User: What surface does this nanobody cover on its target, a metal-binding protein?

Target: MKKEELIHLHMLLAQLKRYCEENDLNCDFSKYNEMDISPFQVHRSKEDHKQAIFLLVAELSSLATK

Starting nanobody: QVQLVESGGGLVQPGGSLRLSCAASGFTFEDYIMNWVRQPPGKGLEWVSGILTGDGLRTYADSVEGRFTIIRDNDKKMVYLQMTSLKTEDTAVYYCARESLDDDVPASNGLTVEGQGTQVTVSS

Predicted structure:
């Protein structure tokens, strides 16, 4: 997957994170927050954006099975 | 050979404006995310702004958001940084930098520079 595609995916997942937080859906994004990364930091490495995406997906999918 | 040539720096008073230019050659310019980075006196590189290739999304560090605008011109192979409301803390050497869209190898700190840079000094 190209870096720009990863950045757009990261942006979409960050919007889902915001939705989860705004609706009090029992979310815990502490591992993602520890990376101190946002999708807008386009200078960050492709691997950093991949790891950020992984952490967001892990929490969001955990929510779906609760 | 990849070349990035920065220009347009200078001495300006706080509250002033400058427009930086970056002329690119030696690569398929339109395929790369382009960035501005800066090096304040005695400090390391600091990311300032980036612009994507697809929809041309523009992104900024919190410290410059609302004051700086990144612009790319794929036909001329140019990147610009329009700076306004300049502060003394904006004093730095400014570089443009490219990113690879297909590079799986992590960049060290995500920042490397290829040009000589252009000096911006904000002082009363």
């Amino acid at each position: 997957m190209k870096k720009e595609e990863l950045i757009h995916l990261h942006m979409l997942l960050a919007q889902l994170k915001r939705y989860c937080e705004e609706n009090d859906l029992n979310c815990d994004f502490s591992k993602y927050n520890e990376m101190d990364i946002s999708p807008f930091q386009v200078h960050r490495s492709k691997e950093d954006h991949k790891q950020a995406i992984f952490l967001l997906v892990a929490e969001l999918s955990s929510l779906a099975t609760k | 050979q990849v070349q990035l040539v920065e220009s347009g720096g200078g001495l300006v008073q706080p509250g002033g404006s400058l427009r930086l230019s970056c002329a690119a050659s030696g690569f398929t310019f339109e395929d790369y995310i382009m960035n501005w980075v800066r090096q304040p006196p005695g400090k390391g590189l600091e990311w300032v702004s980036g612009i994507l290739t697809g929809d041309g999304l523009r992104t900024y560090a919190d410290s410059v958001e609302g004051r700086f605008t990144i612009i790319r011109d794929n036909d001329k192979k140019m990147v610009y940084l329009q700076m306004t409301s300049l502060k003394t803390e904006d004093t730095a050497v400014y570089y443009c930098a490219r990113e690879s869209l297909d590079d799986d190898v992590p960049a060290s700190n995500g920042l490397t520079v290829e040009g000589q840079g252009t000096q911006v000094t904000v002082s009363s």

Reply: It covers a helical stretch of the target carrying Lys3, Glu4 and Met11, and a loop running from Phe40 to His43. Numbering is sequential along each chain, with no antibody scheme. Every structure and verdict on binding here comes from computation rather than measurement.

User: How does the first round go, with Leu52→Arg/Thr53→His/Pro106→His in the binder?

Reply: Predicted binding is far weaker, so the starting design remains the incumbent, the best so far. Leu52 originally rests against target Glu4 and Val42, Thr53 hydrogen-bonds to Glu4, and Pro106 has no lasting contact. The variant cannot be placed reliably, so its contacts are unknown.

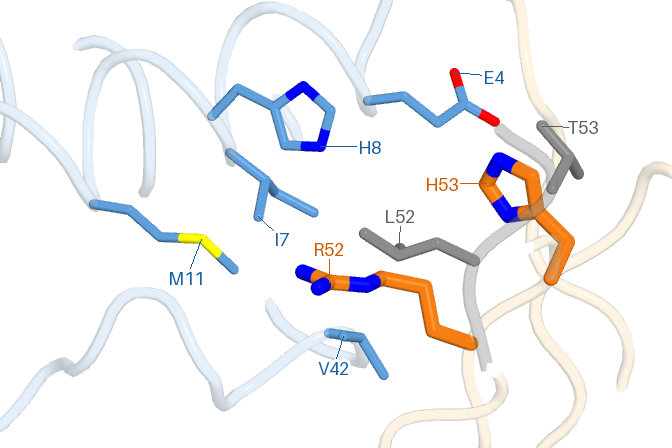
Leu52→Arg/Thr53→His, with old side chains gray, new ones orange, and target Glu4, His8 and Val42 blue. Here and below, any dashes link polar atoms that lie close in one sampled model; a bond that most other predictions lack is treated as absent in the text.

User: What about Leu52→His/Thr53→Lys?

Reply: This is a large predicted loss. No dependable pose emerges. Both substitutions plausibly disturb the fit around target Glu4, and offering that acid a positive lysine is not enough.

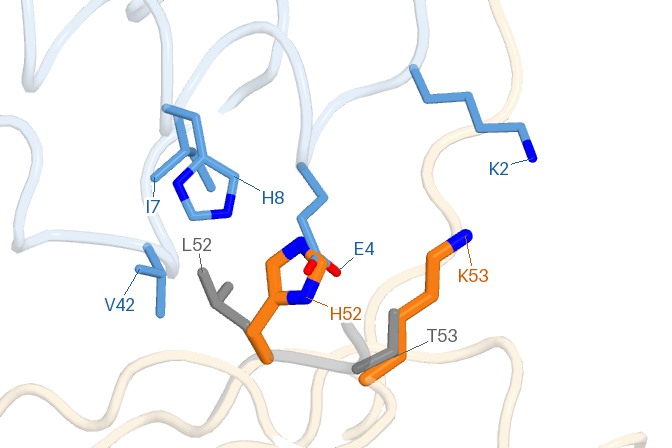
Leu52→His/Thr53→Lys laid onto the earlier pose, by target Glu4 and Val42.

User: And Leu101→Trp/Asp102→Glu/Asn109→His?

Reply: The variant is less likely to bind, by the model. Leu101 grazes target Lys46, whereas the tryptophan lies against Lys2. Binder Glu102 and His109 brush target Lys2 and Ser45 respectively, where their predecessors have no stable partner. These added contacts do not explain the loss.

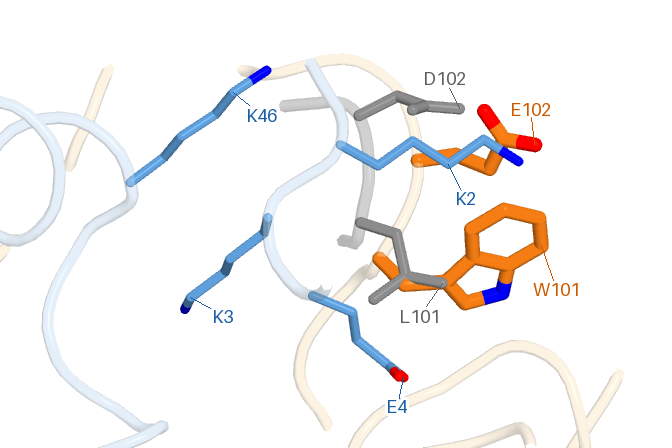
Leu101→Trp/Asp102→Glu with target Lys2, Lys3, Glu4 and Lys46.

User: What does Leu101→Asp/Asp104→Glu/Asn109→Glu do?

Reply: Predicted binding is about unchanged, and the incumbent stays. Binder Glu104 newly reaches target Glu47, while binder Asp103 gains contact with Lys46 and a backbone hydrogen bond to Glu47. Repulsion between the two glutamates may offset those additions. Neither Asp101 nor Glu109 holds on to the target.

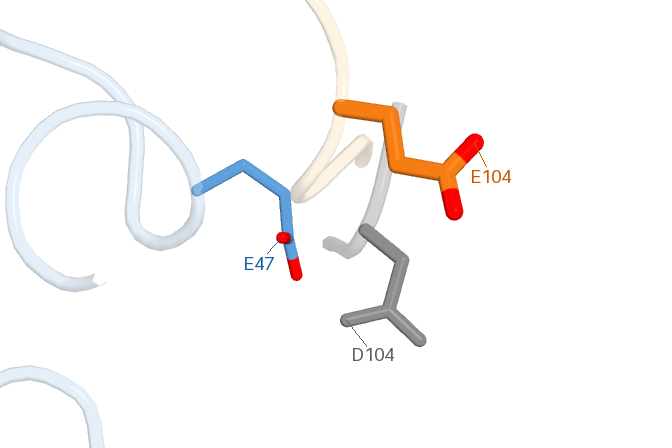
Asp104→Glu beside target Glu47, with the old binder laid onto the new pose.

User: How about Ser100→Ala/Leu101→Asp?

Reply: The model sees essentially no difference, so neither is kept. Ser100's faint contact with target Lys3 and Leu101's with Lys46 disappear, suggesting that they contribute little.

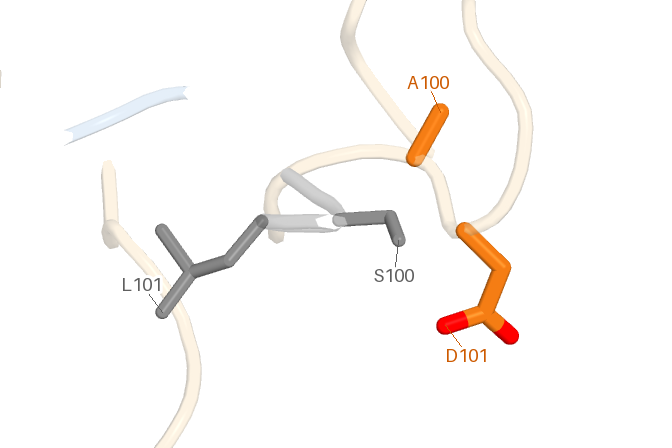
Ser100→Ala/Leu101→Asp, with the old binder laid onto the new pose and no target residue near enough to draw.

User: What happens with Ile33→Lys/Leu52→Ile/Leu111→Asn?

Reply: It is predicted to destabilize the complex severely. In the incumbent, Ile33 sits against target Lys3 and Val42, Leu52 against Glu4 and Val42, and Leu111 against His43. The variant has no trustworthy placement. Lost hydrophobic packing and a positive charge near Lys3 are possible causes.

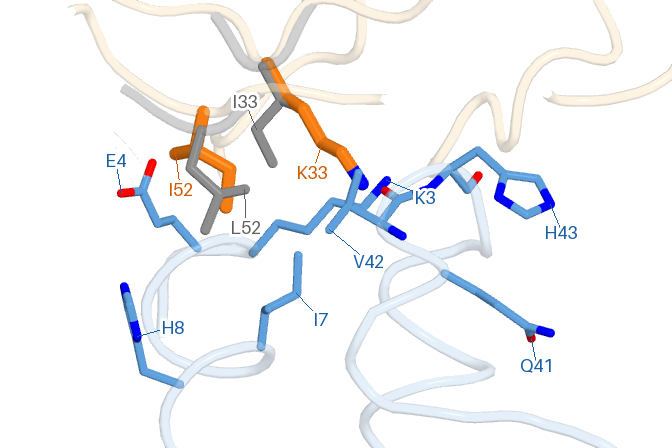
Ile33→Lys/Leu52→Ile laid onto the earlier pose, by target Lys3, Glu4 and Val42.

User: And Leu52→Asn/Ser100→Gln/Leu101→Trp?

Reply: Predicted binding is sharply reduced, with no clear docking arrangement. Binder Ser100 and Leu101 only skim the target, so polar asparagine replacing leucine against target Val42 is a reasonable suspect. However, Trp101 also features in an earlier loss.

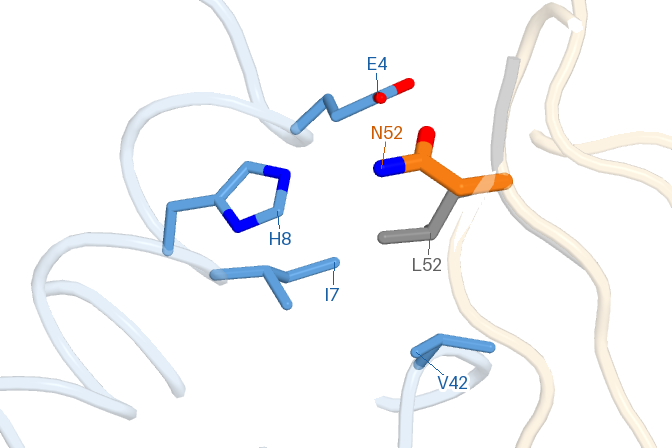
Leu52→Asn laid onto the earlier pose, by target Glu4, Ile7, His8 and Val42.

User: What comes of Ile33→Val/Asn35→Phe/Asp104→Ser?

Reply: A large predicted loss follows, and the pose is uncertain. Valine shortens the side chain that meets target Lys3 and Val42. Phenylalanine may crowd the spot where Asn35 lightly touches target Val42 and His43. Asp104 has no regular contact to lose.

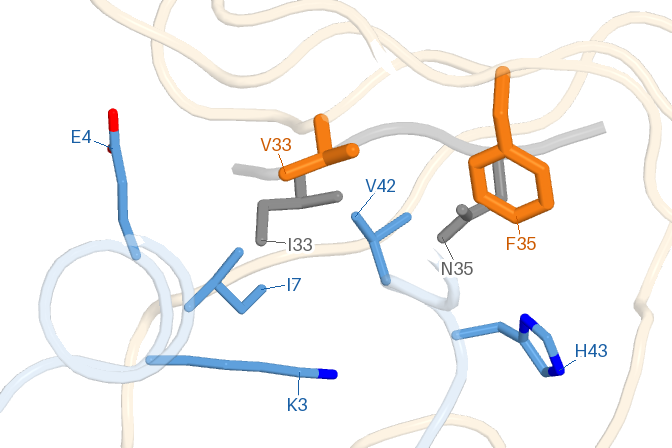
Ile33→Val/Asn35→Phe with target Lys3, Val42 and His43.

User: How does Leu52→Ile/Gly110→Tyr fare?

Reply: By the model, it is much less likely to bind, and its contacts cannot be established. Isoleucine branches nearer the backbone than leucine and may fit target Glu4 and Val42 poorly. Alternatively, replacing flexible Gly110, which has no persistent contact, may distort the binder's loop.

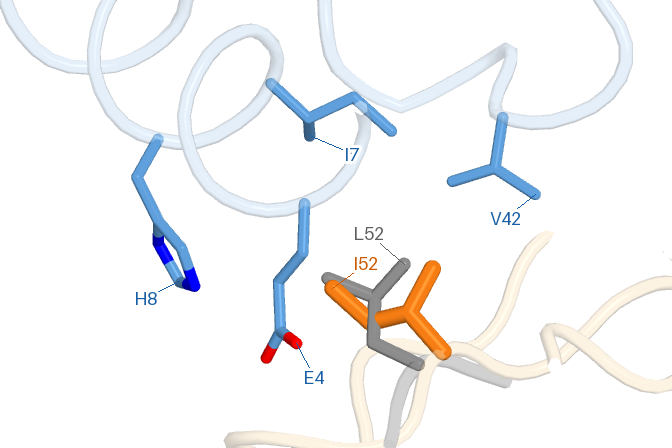
Leu52→Ile with target Glu4, Ile7, His8 and Val42.

User: What about Ile33→Tyr/Thr59→Glu/Glu99→Trp?

Reply: Predicted binding is much weaker, with no settled pose. Thr59 normally hydrogen-bonds to the backbone of target Phe40 and nestles against Phe40 and Val42, a nonpolar setting that may disfavor glutamate. The two new aromatic side chains could also crowd target Lys3, which Ile33 contacts and Glu99 grazes.

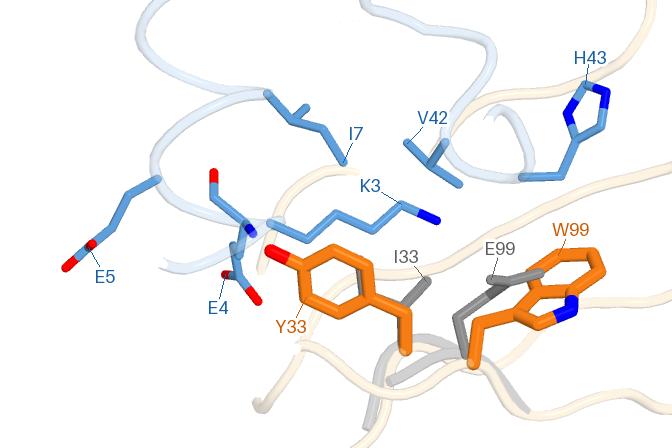
Ile33→Tyr/Glu99→Trp laid onto the earlier pose, by target Lys3 and Val42.

User: And Asp55→Ser/Ser100→Ala/Asp104→Glu?

Reply: Predicted binding stays about level, leaving the starting design as incumbent. Binder positions 55 and 104 have no consistent partner before or after, and alanine gives up only a glancing contact with target Lys3.

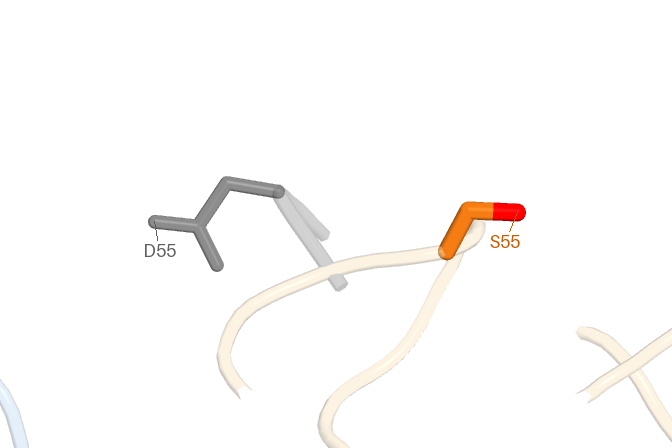
Asp55→Ser, with the old binder laid onto the new pose and no target residue near enough to draw.

User: How does the round with Asn35→Thr/Leu52→Asp/Leu57→Ile go?

Reply: It brings a large predicted loss, and the incumbent stands. Before the change, binder Leu57 lies against target Met11, Leu52 covers target Glu4 and Val42, and Asn35 skims target Val42 and His43. Afterward, no reliable arrangement is found. Aspartate at 52 would trade a hydrophobic contact for a negative charge beside Glu4, a plausible penalty, though the other two substitutions may contribute.

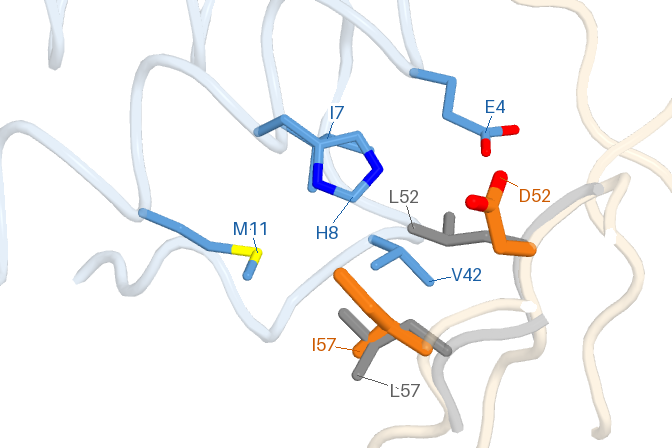
Leu52→Asp/Leu57→Ile laid onto the earlier pose, by target Glu4, Met11 and Val42.

User: What does Thr53→Ser/Ser100→Ala/Ser108→Tyr do?

Reply: It is predicted to stabilize the complex, and all three substitutions enter the new incumbent. Ser53 keeps threonine's hydroxyl and its backbone and side-chain hydrogen bonds to target Glu4. Tyr108 leans on target His43, where serine has no lasting partner, while Ala100 stays clear.

Elsewhere, binder Asp55 gains hydrogen bonds to target Glu4 and His8, and binder Asn109 meets His43. Closer engagement of both helix and loop probably helps, though no single substitution can take the credit.

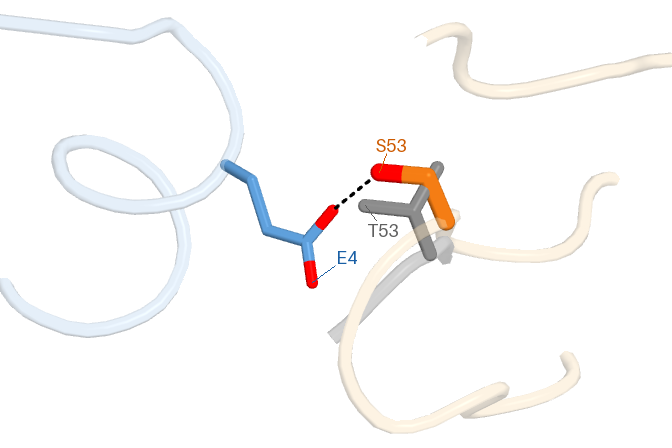
Thr53→Ser beside target Glu4.

User: What about Gly54→Lys/Leu101→Asp?

Reply: Predicted binding is stronger, and both are carried forward. Lys54 retains glycine's backbone hydrogen bond to target Glu4 and adds a side chain that lies against that residue. The extra contact, with a positive charge near the acid, may outweigh repulsion from nearby target Lys2. Binder position 101 has no regular partner before or after, and aspartate there appears in two earlier neutral rounds. That points toward the lysine, although it is not tested alone.

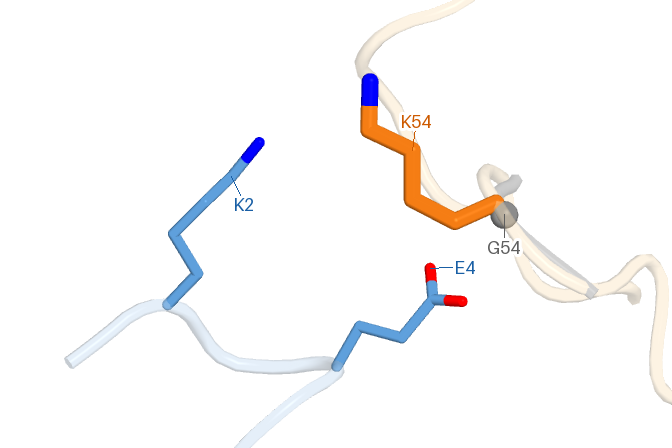
Gly54→Lys with target Lys2 and Glu4.

User: And Tyr32→Lys/Asn109→Glu?

Reply: This is a predicted gain, and the pair joins the incumbent. Binder Asn109 already rests on target His43 and Arg44. Glutamate keeps both contacts and adds a salt bridge to Arg44, which plausibly more than pays for approaching the negative target Asp48. Binder position 32 stays off the target with either side chain, though an indirect effect is possible.

Glu109 finds no partner in the fourth round, so its value seems to depend on intervening changes bringing this part of the binder against the target's loop.

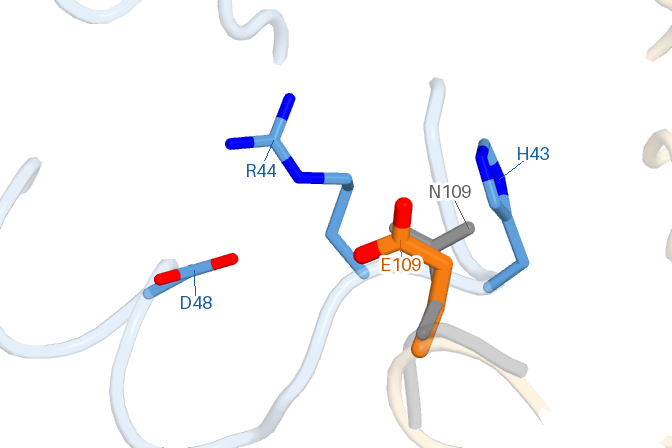
Asn109→Glu with target His43, Arg44 and Asp48.

User: What happens with Asp55→Ser/Glu109→Pro?

Reply: Predicted binding is greatly reduced, and neither is kept. Proline loses the salt bridge and only brushes target His43, Arg44 and Ser45. Neighboring binder Gly110 also loses its hydrogen bond to the backbone of His43, perhaps because the rigid proline ring reshapes the loop. Ser55 preserves the hydrogen bonds to target Glu4 and His8 and removes a negative charge near Glu4, so proline is the likelier cause.

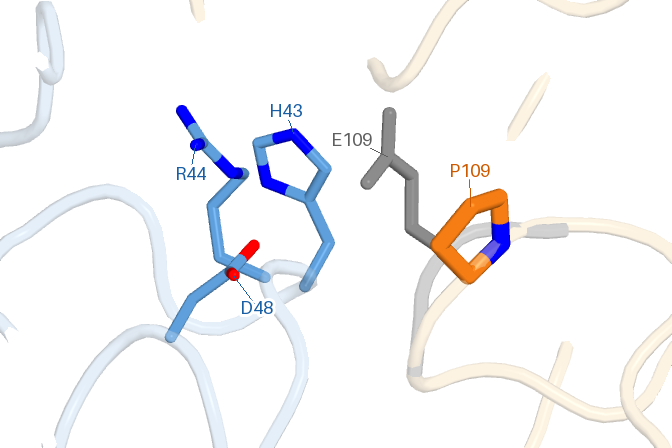
Glu109→Pro with target His43, Arg44 and Asp48.

User: Which design is best overall?

Reply: It is the incumbent from the fifteenth round: QVQLVESGGGLVQPGGSLRLSCAASGFTFEDKIMNWVRQPPGKGLEWVSGILSKDGLRTYADSVEGRFTIIRDNDKKMVYLQMTSLKTEDTAVYYCAREADDDDVPAYEGLTVEGQGTQVTVSS

It carries Tyr32→Lys/Thr53→Ser/Gly54→Lys/Ser100→Ala/Leu101→Asp/Ser108→Tyr/Asn109→Glu. Its predicted binding is far stronger than the starting design's, although confidence in the modelled interface is only moderate.

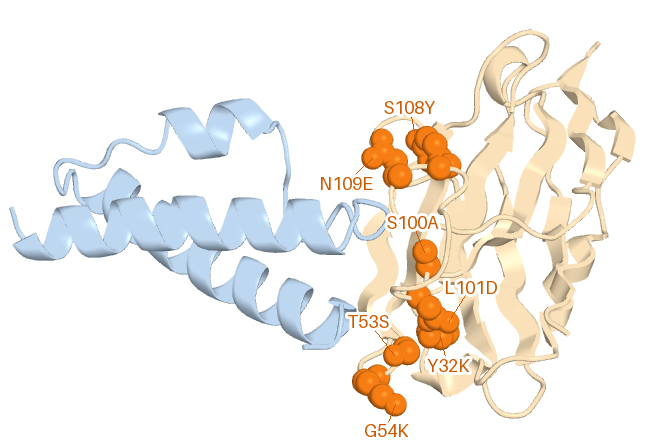
The whole final complex, with the target pale blue, the binder pale orange, and side chains that differ from the start as orange spheres.

User: What does this target want from a binder?

Reply: The predictions favor a hydrophobic center, with binder Ile33 and Leu52 bridging the target's helix and Val42. Every variant altering either one is a large predicted loss, though always alongside other substitutions. Around them, binder Leu57 and Thr59 cover target Met11 and Phe40, while binder Trp47 and Leu111 lie against target His43.

On the helix, the model favors surrounding target Glu4 with backbone hydrogen bonds from binder positions 53 to 55, with a small hydroxyl side chain at 53, lysine at 54, and a hydrogen-bond partner for target His8 at 55. Across the site, it favors glutamate at 109 facing target Arg44, and Gly110 bonded to the backbone of target His43. Binder Asp102 also forms a salt bridge with target Lys46 in the final model.

The predictions argue against charged, polar or reshaped side chains at 33 and 52, bulky ones at 53, and proline at 109. Tryptophan at 101 appears only in predicted losses, a reminder that an extra contact at the edge need not improve a design.